# Mutating a minibinder against hxlR

The target was the HTH-type transcriptional activator hxlR from Elizabethkingia.

Target sequence: MPKAIDLPEGKYMGNIKKNGYIREASCDEELRAMRDCLFVIGGKWKLLILRYLANRQHLELNFTKILQDIGGISPKVLTKELKDLEQNQLIYRKQNNDKVPKVYYSLSEYGKTVIPLTETIVQWGLDHRTKITE

Starting minibinder sequence: SLEEAYEKEAKALLRDVLDDDDDDFDKYDIIDMLMALGIKHFGADEDNYEEVYELAEKAYKKFMKELNQ

Here is the predicted structure of the unmutated complex.
């Protein structure tokens, strides 16, 4: 195979791991996986919210703090995005039992599995900005 | 007054939320939105958090009663 690529893994195809065996995904399976991924974490805000939470896992993050720090998102849209992420089990919404309850958001264990993807997205974005500001 | 301005915007927000057929927001979702609006109107302050929450709850109850649902 004539490859001049120096990528660390050297793979172009995804793998399916099931019942103790591994095989390469077909092209159709990869397209379906992409559609599934985009359905769950696609759009303008979901990956941005997940990255925001990933970098602040030791903080108590309420709705207003998230809204203010991300900026440019309306309360209604942020609520919808957080609700979708919670319904897909990527984040937790915790409410304490105080007289005036306080609500906090954090990554779930499953949500943390998205972190490596966000790292790649961030690096591409940084490299892209460098390229277009030259 | 600031409280009257808040209640006017809270009512408008709730009307907009309830007009959205695609979303099924619960009370806690709506309170989060009303809290954010309250902090915008009255400032971000740990000492006033309870006061803003009481205004958000009041607005929620008032509007839901007006809908008589």
């Amino acid at each position: 195979m004539p490859k001049a690529i120096d990528l660390p893994e050297g793979k172009y195809m995804g793998n399916i791991k099931k019942n103790g065996y591994i095989r390469e995904a077909s092209c159709d399976e990869e397209l379906r996986a992409m559609r599934d991924c985009l359905f769950v974490i696609g759009g303008k805000w979901k990956l941005l919210i997940l990255r925001y939470l990933a970098n602040r896992q030791h903080l108590e993050l309420n709705f207003t703090k998230i809204l203010q720090d991300i900026g440019g998102i309306s309360p209604k849209v942020l609520t919808k995005e957080l609700k979708d992420l919670e319904q897909n089990q990527l984040i937790y919404r915790k409410q304490n039992n105080d007289k005036v309850p306080k609500v906090y958001y954090s990554l779930s264990e499953y949500g943390k599995t998205v972190i490596p993807l966000t790292e790649t997205i961030v690096q591409w974005g940084l490299d892209h900005r460098t390229k277009i500001t030259e | 007054s600031l409280e009257e301005a808040y209640e006017k915007e809270a009512k408008a927000l709730l009307r907009d939320v309830l007009d959205d057929d695609d979303d099924d927001f619960d009370k806690y979702d709506i309170i989060d939105m009303l809290m954010a609006l309250g902090i915008k109107h009255f400032g971000a302050d740990e000492d006033n958090y309870e006061e803003v929450y009481e205004l958000a709850e009041k607005a929620y109850k008032k509007f839901m009663k007006e809908l008589n649902q």

Every structure and binding effect described here was predicted by computer, and none was measured.

## D23E, D24P and F25H

The first candidate combined D23E, D24P and F25H, and its predicted affinity was far lower than the starting design's. All three positions lay in the binder loop between helices 1 and 2. Asp23 had formed a salt bridge with the target's Lys80, Asp24 had made a backbone hydrogen bond to its Lys83, and Phe25 had rested against its Lys76, Thr79 and Lys80.

The mutant could not be placed reliably on the target. Proline restricts the backbone and histidine is more polar than phenylalanine, so either might have unsettled the loop, but no single mutation could be blamed. The starting design remained the incumbent.

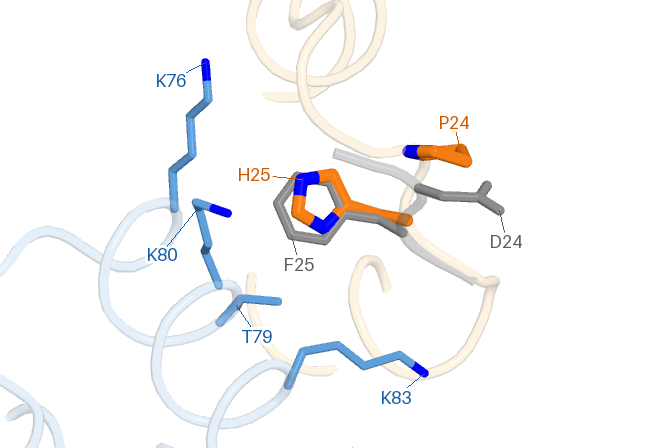
Binder mutations F25H and D24P near target Lys76, Thr79, Lys80 and Lys83, with old side chains in gray, new ones in orange and target residues in blue. Here and below, any dashes link polar atoms that lie close in one sampled model; a bond that most other predictions lack is treated as absent in the text.

## D20S, D29Q and Y53G

Predicted affinity also fell steeply with D20S, D29Q and Y53G. In the incumbent, loop residue Asp20 paired with target Lys76, Asp29 on helix 2 paired with target Lys83, and Tyr53 on helix 3 lay against target Val100 and Pro101. Removing two charges and an aromatic ring may have weakened several parts of the interface at once. No dependable binding pose emerged, and the candidate was dropped.

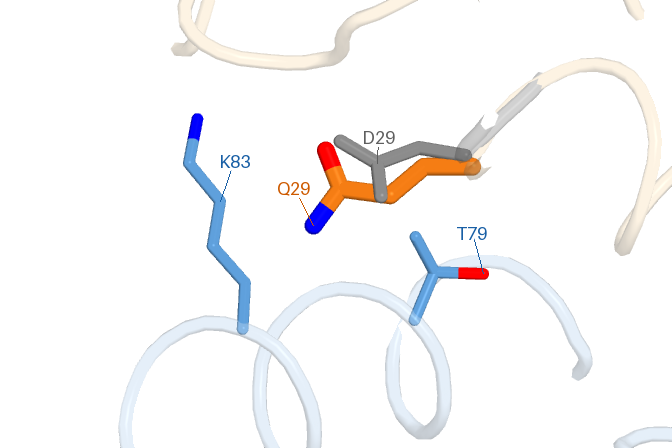
The binder's D29Q mutation beside target Thr79 and Lys83.

## V17L, D24H and E50K

Together, V17L, D24H and E50K left predicted affinity about the same. On binder helix 1, Leu17 touched target Lys76 as valine had, while His24 in the loop lost the backbone hydrogen bond to target Lys83. On helix 3, Lys50 kept glutamate's contact with target Val100, suggesting that this packing did not depend on charge. The incumbent stayed.

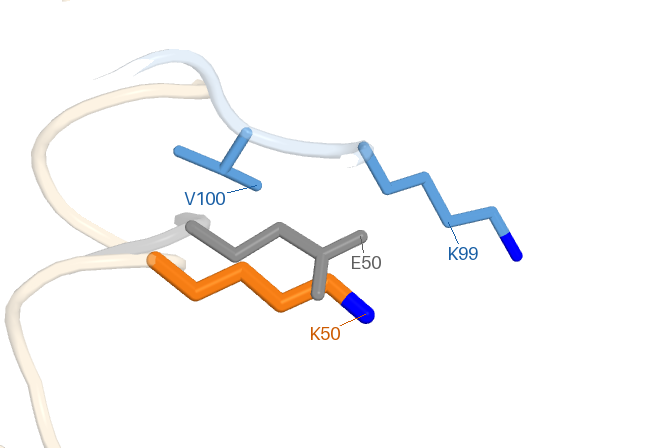
E50K on the binder, with target Lys99 and Val100.

## D29S

On its own, D29S made little difference to predicted affinity. Serine gave up the salt bridge to target Lys83 and only grazed target Thr79, where aspartate had packed. Either that bridge was dispensable, or a new one between binder Asp20 and target Lys80 made up for it. The mutation was not kept.

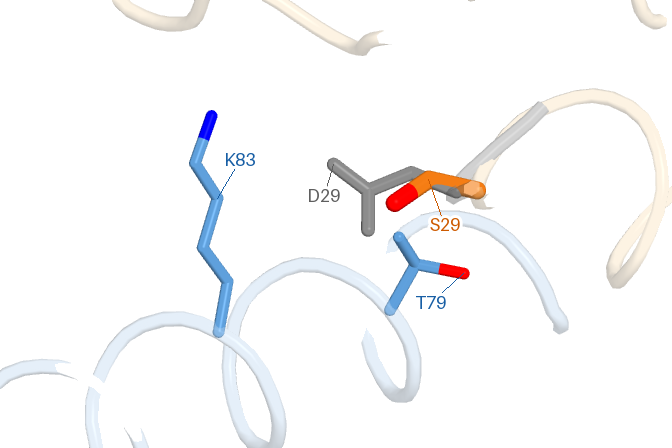
Binder mutation D29S next to the target's Thr79 and Lys83.

## M33Q

The M33Q candidate had lower predicted affinity and was set aside. Met33, on binder helix 2, had nestled against Pro75, Lys76 and Thr79 of a target helix, whereas the glutamine version had no convincing pose. Glutamine is similar in length but ends in a polar amide, probably a poor match for the proline ring and the carbon-rich parts of lysine and threonine.

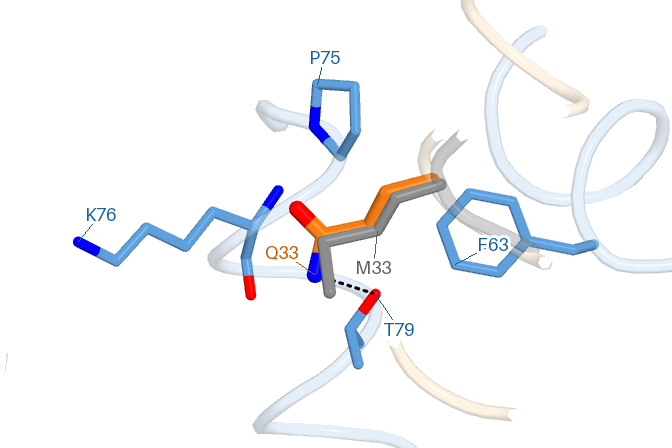
M33Q on the binder, among target Phe63, Pro75, Lys76 and Thr79.

## D32G

With D32G, predicted affinity was essentially unchanged. Asp32 on binder helix 2 had touched the target's Phe63, formed a salt bridge with its Arg93 and hydrogen-bonded to its Tyr105. Glycine kept only a glancing contact with Phe63, so the contacts did not explain the outcome. Perhaps aspartate's interactions only just repaid the cost of drawing its charge out of water. The incumbent was retained.

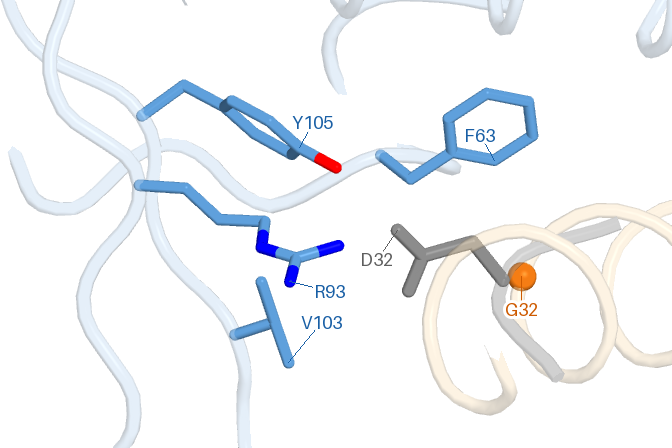
The binder's D32G mutation with target Phe63, Arg93, Val103 and Tyr105.

## V17F, D26Y and Y53L

Combining V17F, D26Y and Y53L lowered predicted affinity. Binder Phe17 reached target Pro75 as well as Lys76, and Tyr26 in the binder loop settled on target Thr79. Binder Leu53, however, touched target Val100 without reaching Pro101.

The whole pose also shifted. The salt bridge from binder Asp16 to target Lys76 gave way to one from binder Asp19. Binder Phe25 left Lys76 and picked up target Leu82 and Lys83, and binder Asp24 lost its backbone hydrogen bond. The added rings may have displaced a better arrangement, though their effect could not be separated from that of Y53L. None of the three was kept.

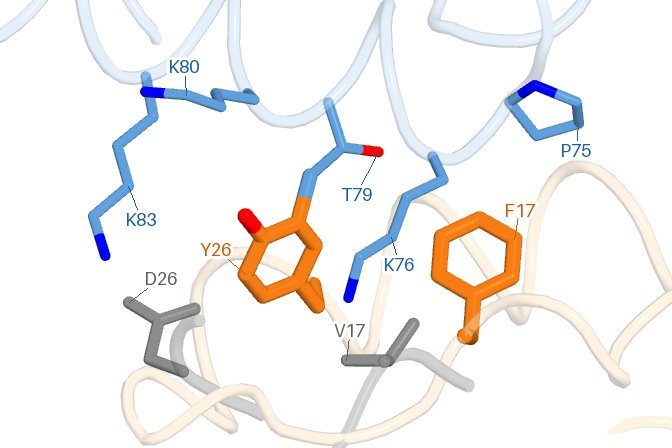
V17F and D26Y on the binder, facing target Pro75, Lys76, Thr79, Lys80 and Lys83.

## Y28G, L37I and I39F

A candidate carrying Y28G, L37I and I39F, all on helix 2, had higher predicted affinity and became the new incumbent. Binder Tyr28 had leaned on target Arg93 and Gln95, with a backbone hydrogen bond to Arg93, while glycine scarcely met that arginine. Binder position 37 had no lasting target contact before or after, and Phe39 sat on target Thr64 as isoleucine had. Binder Asp24 also lost its backbone hydrogen bond to target Lys83.

These changes were mostly losses and did not account for the gain. Phenylalanine may have covered Thr64 better, or removing tyrosine may have eased crowding, but none of the mutations was tested alone.

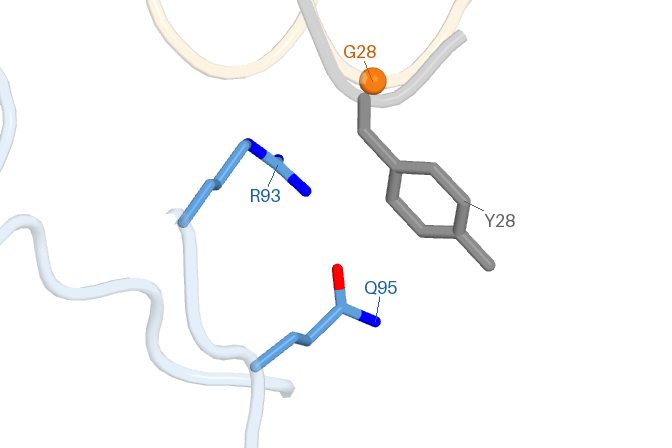
Binder mutation Y28G beside target Arg93 and Gln95.

## D29T, M33Q and Y53M

Against the new incumbent, D29T, M33Q and Y53M gave far lower predicted affinity. Binder Asp29 had engaged target Thr79 and Lys83, Met33 had covered the patch around target Pro75, and Tyr53 had met target Val100 and Pro101. The mutant's position on the target was uncertain, and it was discarded. M33Q had already been harmful alone and probably contributed, while the larger drop suggested a further cost from its companions.

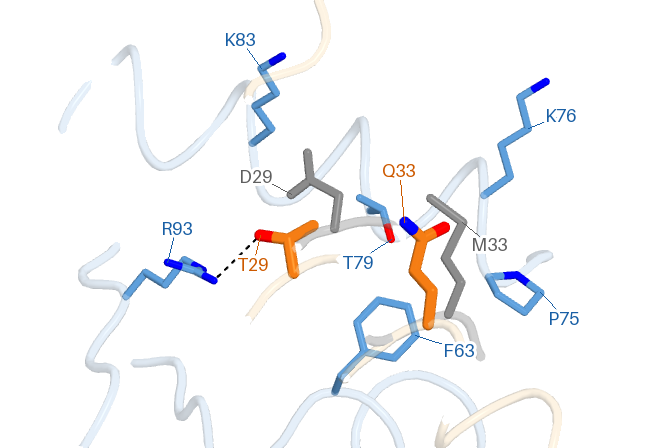
The binder's M33Q and D29T mutations with target Phe63, Pro75, Lys76, Thr79, Lys83 and Arg93.

## D32E

Predicted affinity rose with the single mutation D32E. Glutamate preserved the contact with target Phe63, the salt bridge to target Arg93 and the hydrogen bond to target Tyr105. It also added packing against Val103 and Tyr105 on the target's strand. The extra methylene probably let the acid reach its partners more comfortably while covering more surface, which would fit the earlier finding that aspartate did no better than glycine. D32E joined Y28G, L37I and I39F in the incumbent.

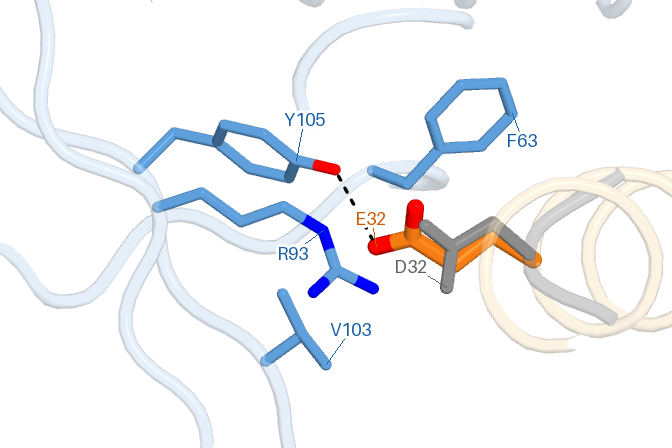
D32E on the binder, with the target's Phe63, Arg93, Val103 and Tyr105.

## D20L

D20L brought predicted affinity down. The binder loop's Asp20 had made a salt bridge with target Lys76, but leucine found no stable contact, and binder Asp16 stopped packing against the same lysine. A hydrophobic side chain evidently could not stand in for this charge pair, and the incumbent kept its aspartate.

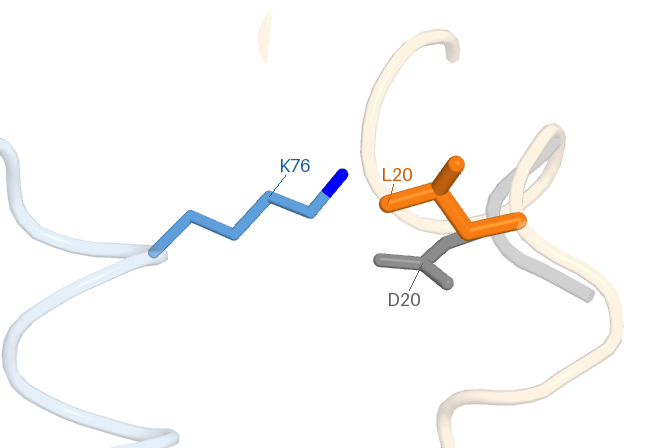
Binder mutation D20L near target Lys76.

## D23Y

The D23Y candidate was about level with the incumbent in predicted affinity. Tyrosine in the binder loop lost the salt bridge to target Lys80 but still lay against it, and gained packing and a hydrogen bond with target Asp84. Meanwhile, binder Asp20 paired with Lys80, and binder Met33 reached target Phe63. Gains and losses apparently balanced, and the mutation was not adopted.

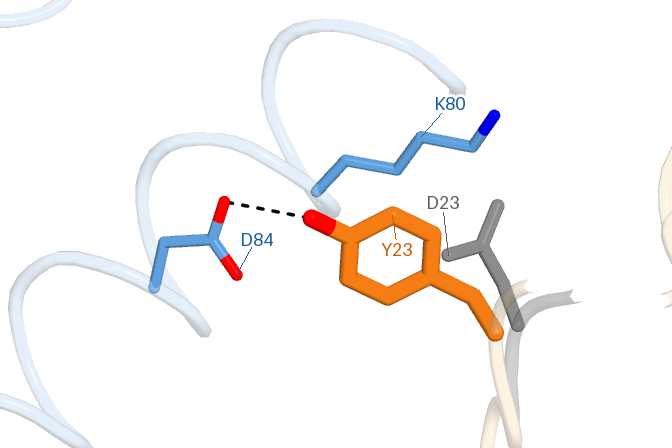
The binder's D23Y mutation alongside target Lys80 and Asp84.

## D26E, E32D and E50D

Three swaps between acids, D26E, E32D and E50D, resulted in far lower predicted affinity. Binder position 26 still only brushed target Lys83, and Asp50 kept its contact with target Val100 while gaining a salt bridge to target Lys102. Binder Asp32 held on to target Phe63 and Arg93 but lost Val103 and Tyr105, including the hydrogen bond. Shortening residue 32 was therefore the likeliest cause, even though every charge was conserved. The incumbent stood.

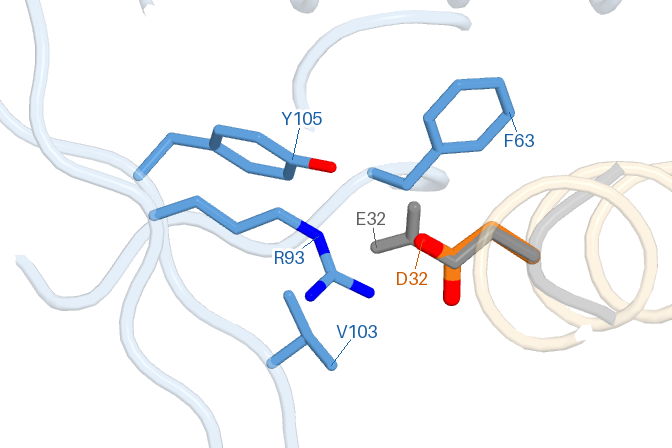
E32D on the binder, opposite target Phe63, Arg93, Val103 and Tyr105.

## E54Y

Predicted affinity hardly moved with E54Y. Glu54 on binder helix 3 had only skimmed target Val100, and tyrosine made no persistent contact at all. The position seemed too peripheral for an aromatic ring to help, and the glutamate stayed.

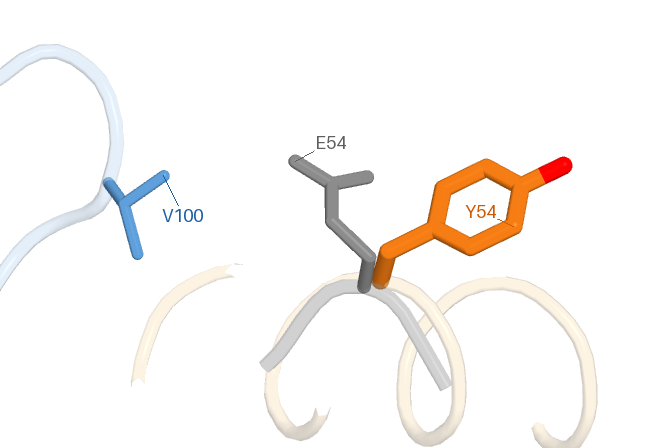
Binder mutation E54Y with target Val100.

## D29E

D29E produced no clear change in predicted affinity. Like aspartate, glutamate rested on target Thr79 and Lys83 and formed a salt bridge with the lysine. Binder Asp24 also regained its backbone hydrogen bond to Lys83. Taken with D29S, this suggested a tolerant position, and the incumbent was left as it was.

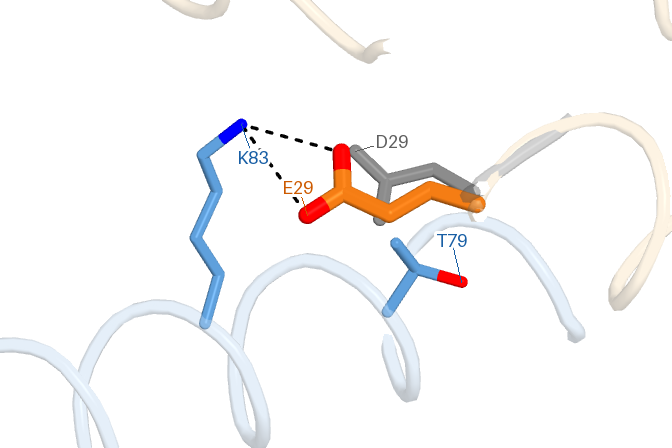
The binder's D29E mutation by target Thr79 and Lys83.

## D20E, F39R and E46R

Predicted affinity was lower for the combination of D20E, F39R and E46R. Despite keeping its charge, binder Glu20 lost contact with target Lys76. Binder Arg39 still lay on target Thr64, and loop position 46 had no consistent target contact in either form. The lost salt bridge echoed D20L and hinted that aspartate's length mattered, although adding arginines to the binder of a lysine-rich site may also have hurt. The candidate was rejected.

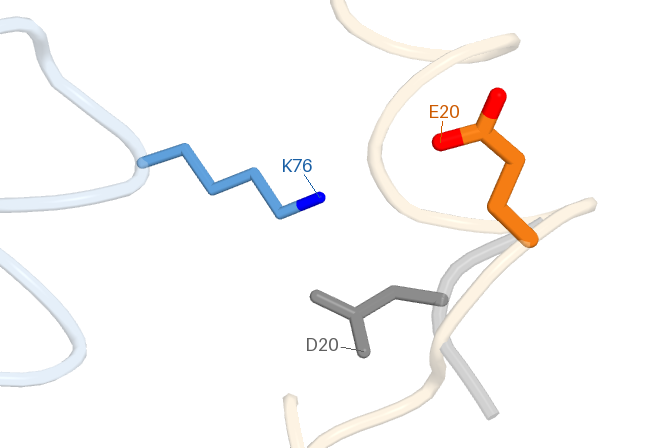
D20E on the binder, with the target's Lys76.

## E50D

Tested alone, E50D left predicted affinity where it was. Aspartate maintained the contact with target Val100 and added a salt bridge to target Lys102. Charge pairs on a surface compete with water, which may be why this one brought no clear benefit. The incumbent kept Glu50.

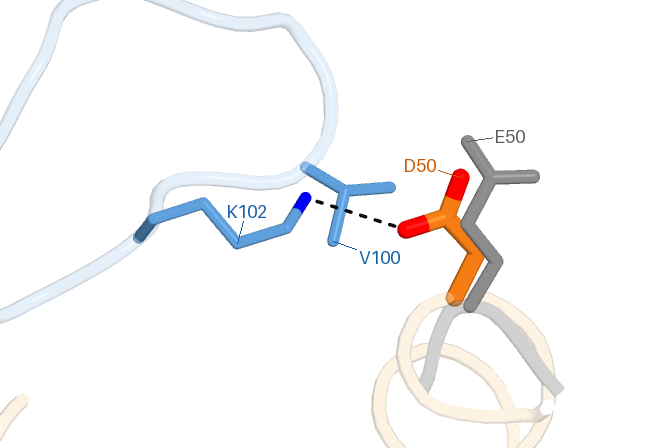
Binder mutation E50D next to target Val100 and Lys102.

## D26E

D26E by itself was also neutral for predicted affinity and was not carried forward. Either acid at this binder loop position made only marginal contact with target Lys83, though binder Asp20 gained a salt bridge to target Lys80. With D26E and E50D each harmless alone, E32D looked still more likely to have driven their earlier joint drop, although a combined effect remained possible.

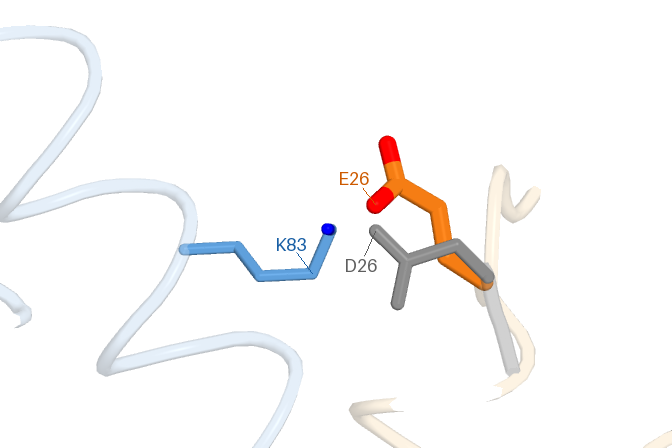
The binder's D26E mutation near target Lys83.

## Y53M

The Y53M candidate came out lower in predicted affinity. Binder Tyr53 had spanned Val100 and Pro101 in a target loop, whereas methionine met only Val100. Binder Glu32 also lost its packing on target Val103. Aromatic rings often stack well on proline, and leucine had missed Pro101 too, so a broad, flat side chain probably suited this spot. The incumbent kept its tyrosine.

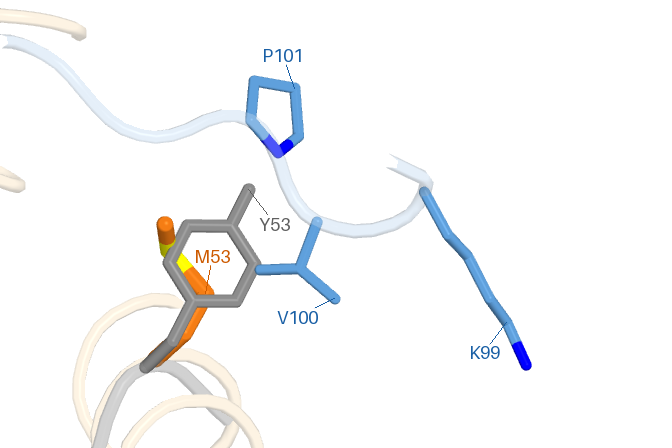
Y53M on the binder, with target Lys99, Val100 and Pro101.

## The resulting design

The best design carried Y28G, D32E, L37I and I39F. Its predicted affinity was far higher than the starting design's, and its interface was modelled with confidence.

Final minibinder sequence: SLEEAYEKEAKALLRDVLDDDDDDFDKGDIIEMLMAIGFKHFGADEDNYEEVYELAEKAYKKFMKELNQ

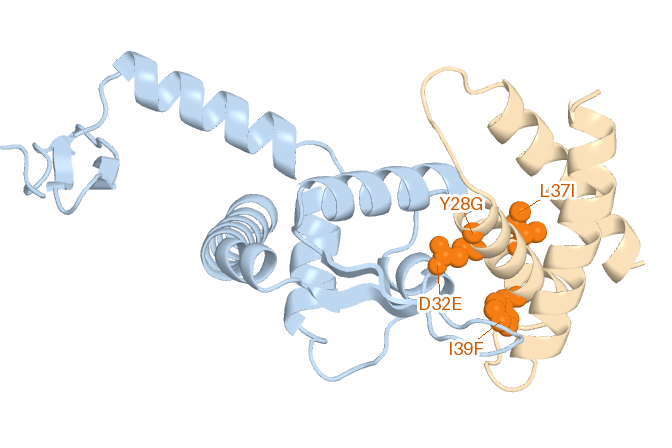
The whole final complex, with the target in pale blue, the binder in pale orange and the side chains that differ from the start as orange spheres.

## What hxlR wants from a binder

The predictions favored glutamate at binder position 32, long enough to pair with the target's Arg93 and hydrogen-bond to its Tyr105 while packing on its Phe63 and Val103. They also favored a nonpolar side chain such as methionine at binder position 33, against target Pro75, Lys76 and Thr79, and an aromatic ring at position 53, across target Val100 and Pro101. Binder Gly28, Ile37 and Phe39 were supported only as a set.

Along the target's lysine-rich helix, the clearest preference was for aspartate at binder position 20, which joined binder Asp16 in pairing with target Lys76. Binder Phe25 packed nearby, though it was never mutated alone. Other salt bridges appeared less important: binder positions 23, 29 and 50 tolerated substitution, as did the peripheral positions 26 and 54 in the single mutations tried.

The changes to avoid in the binder, on these predictions, were shortening Glu32, putting a polar amide at position 33, removing the ring at position 53, replacing Asp20 and rewriting loop positions 23 to 25 at once. An extra salt bridge alone did not raise predicted affinity. Length and shape seemed to matter as much as charge.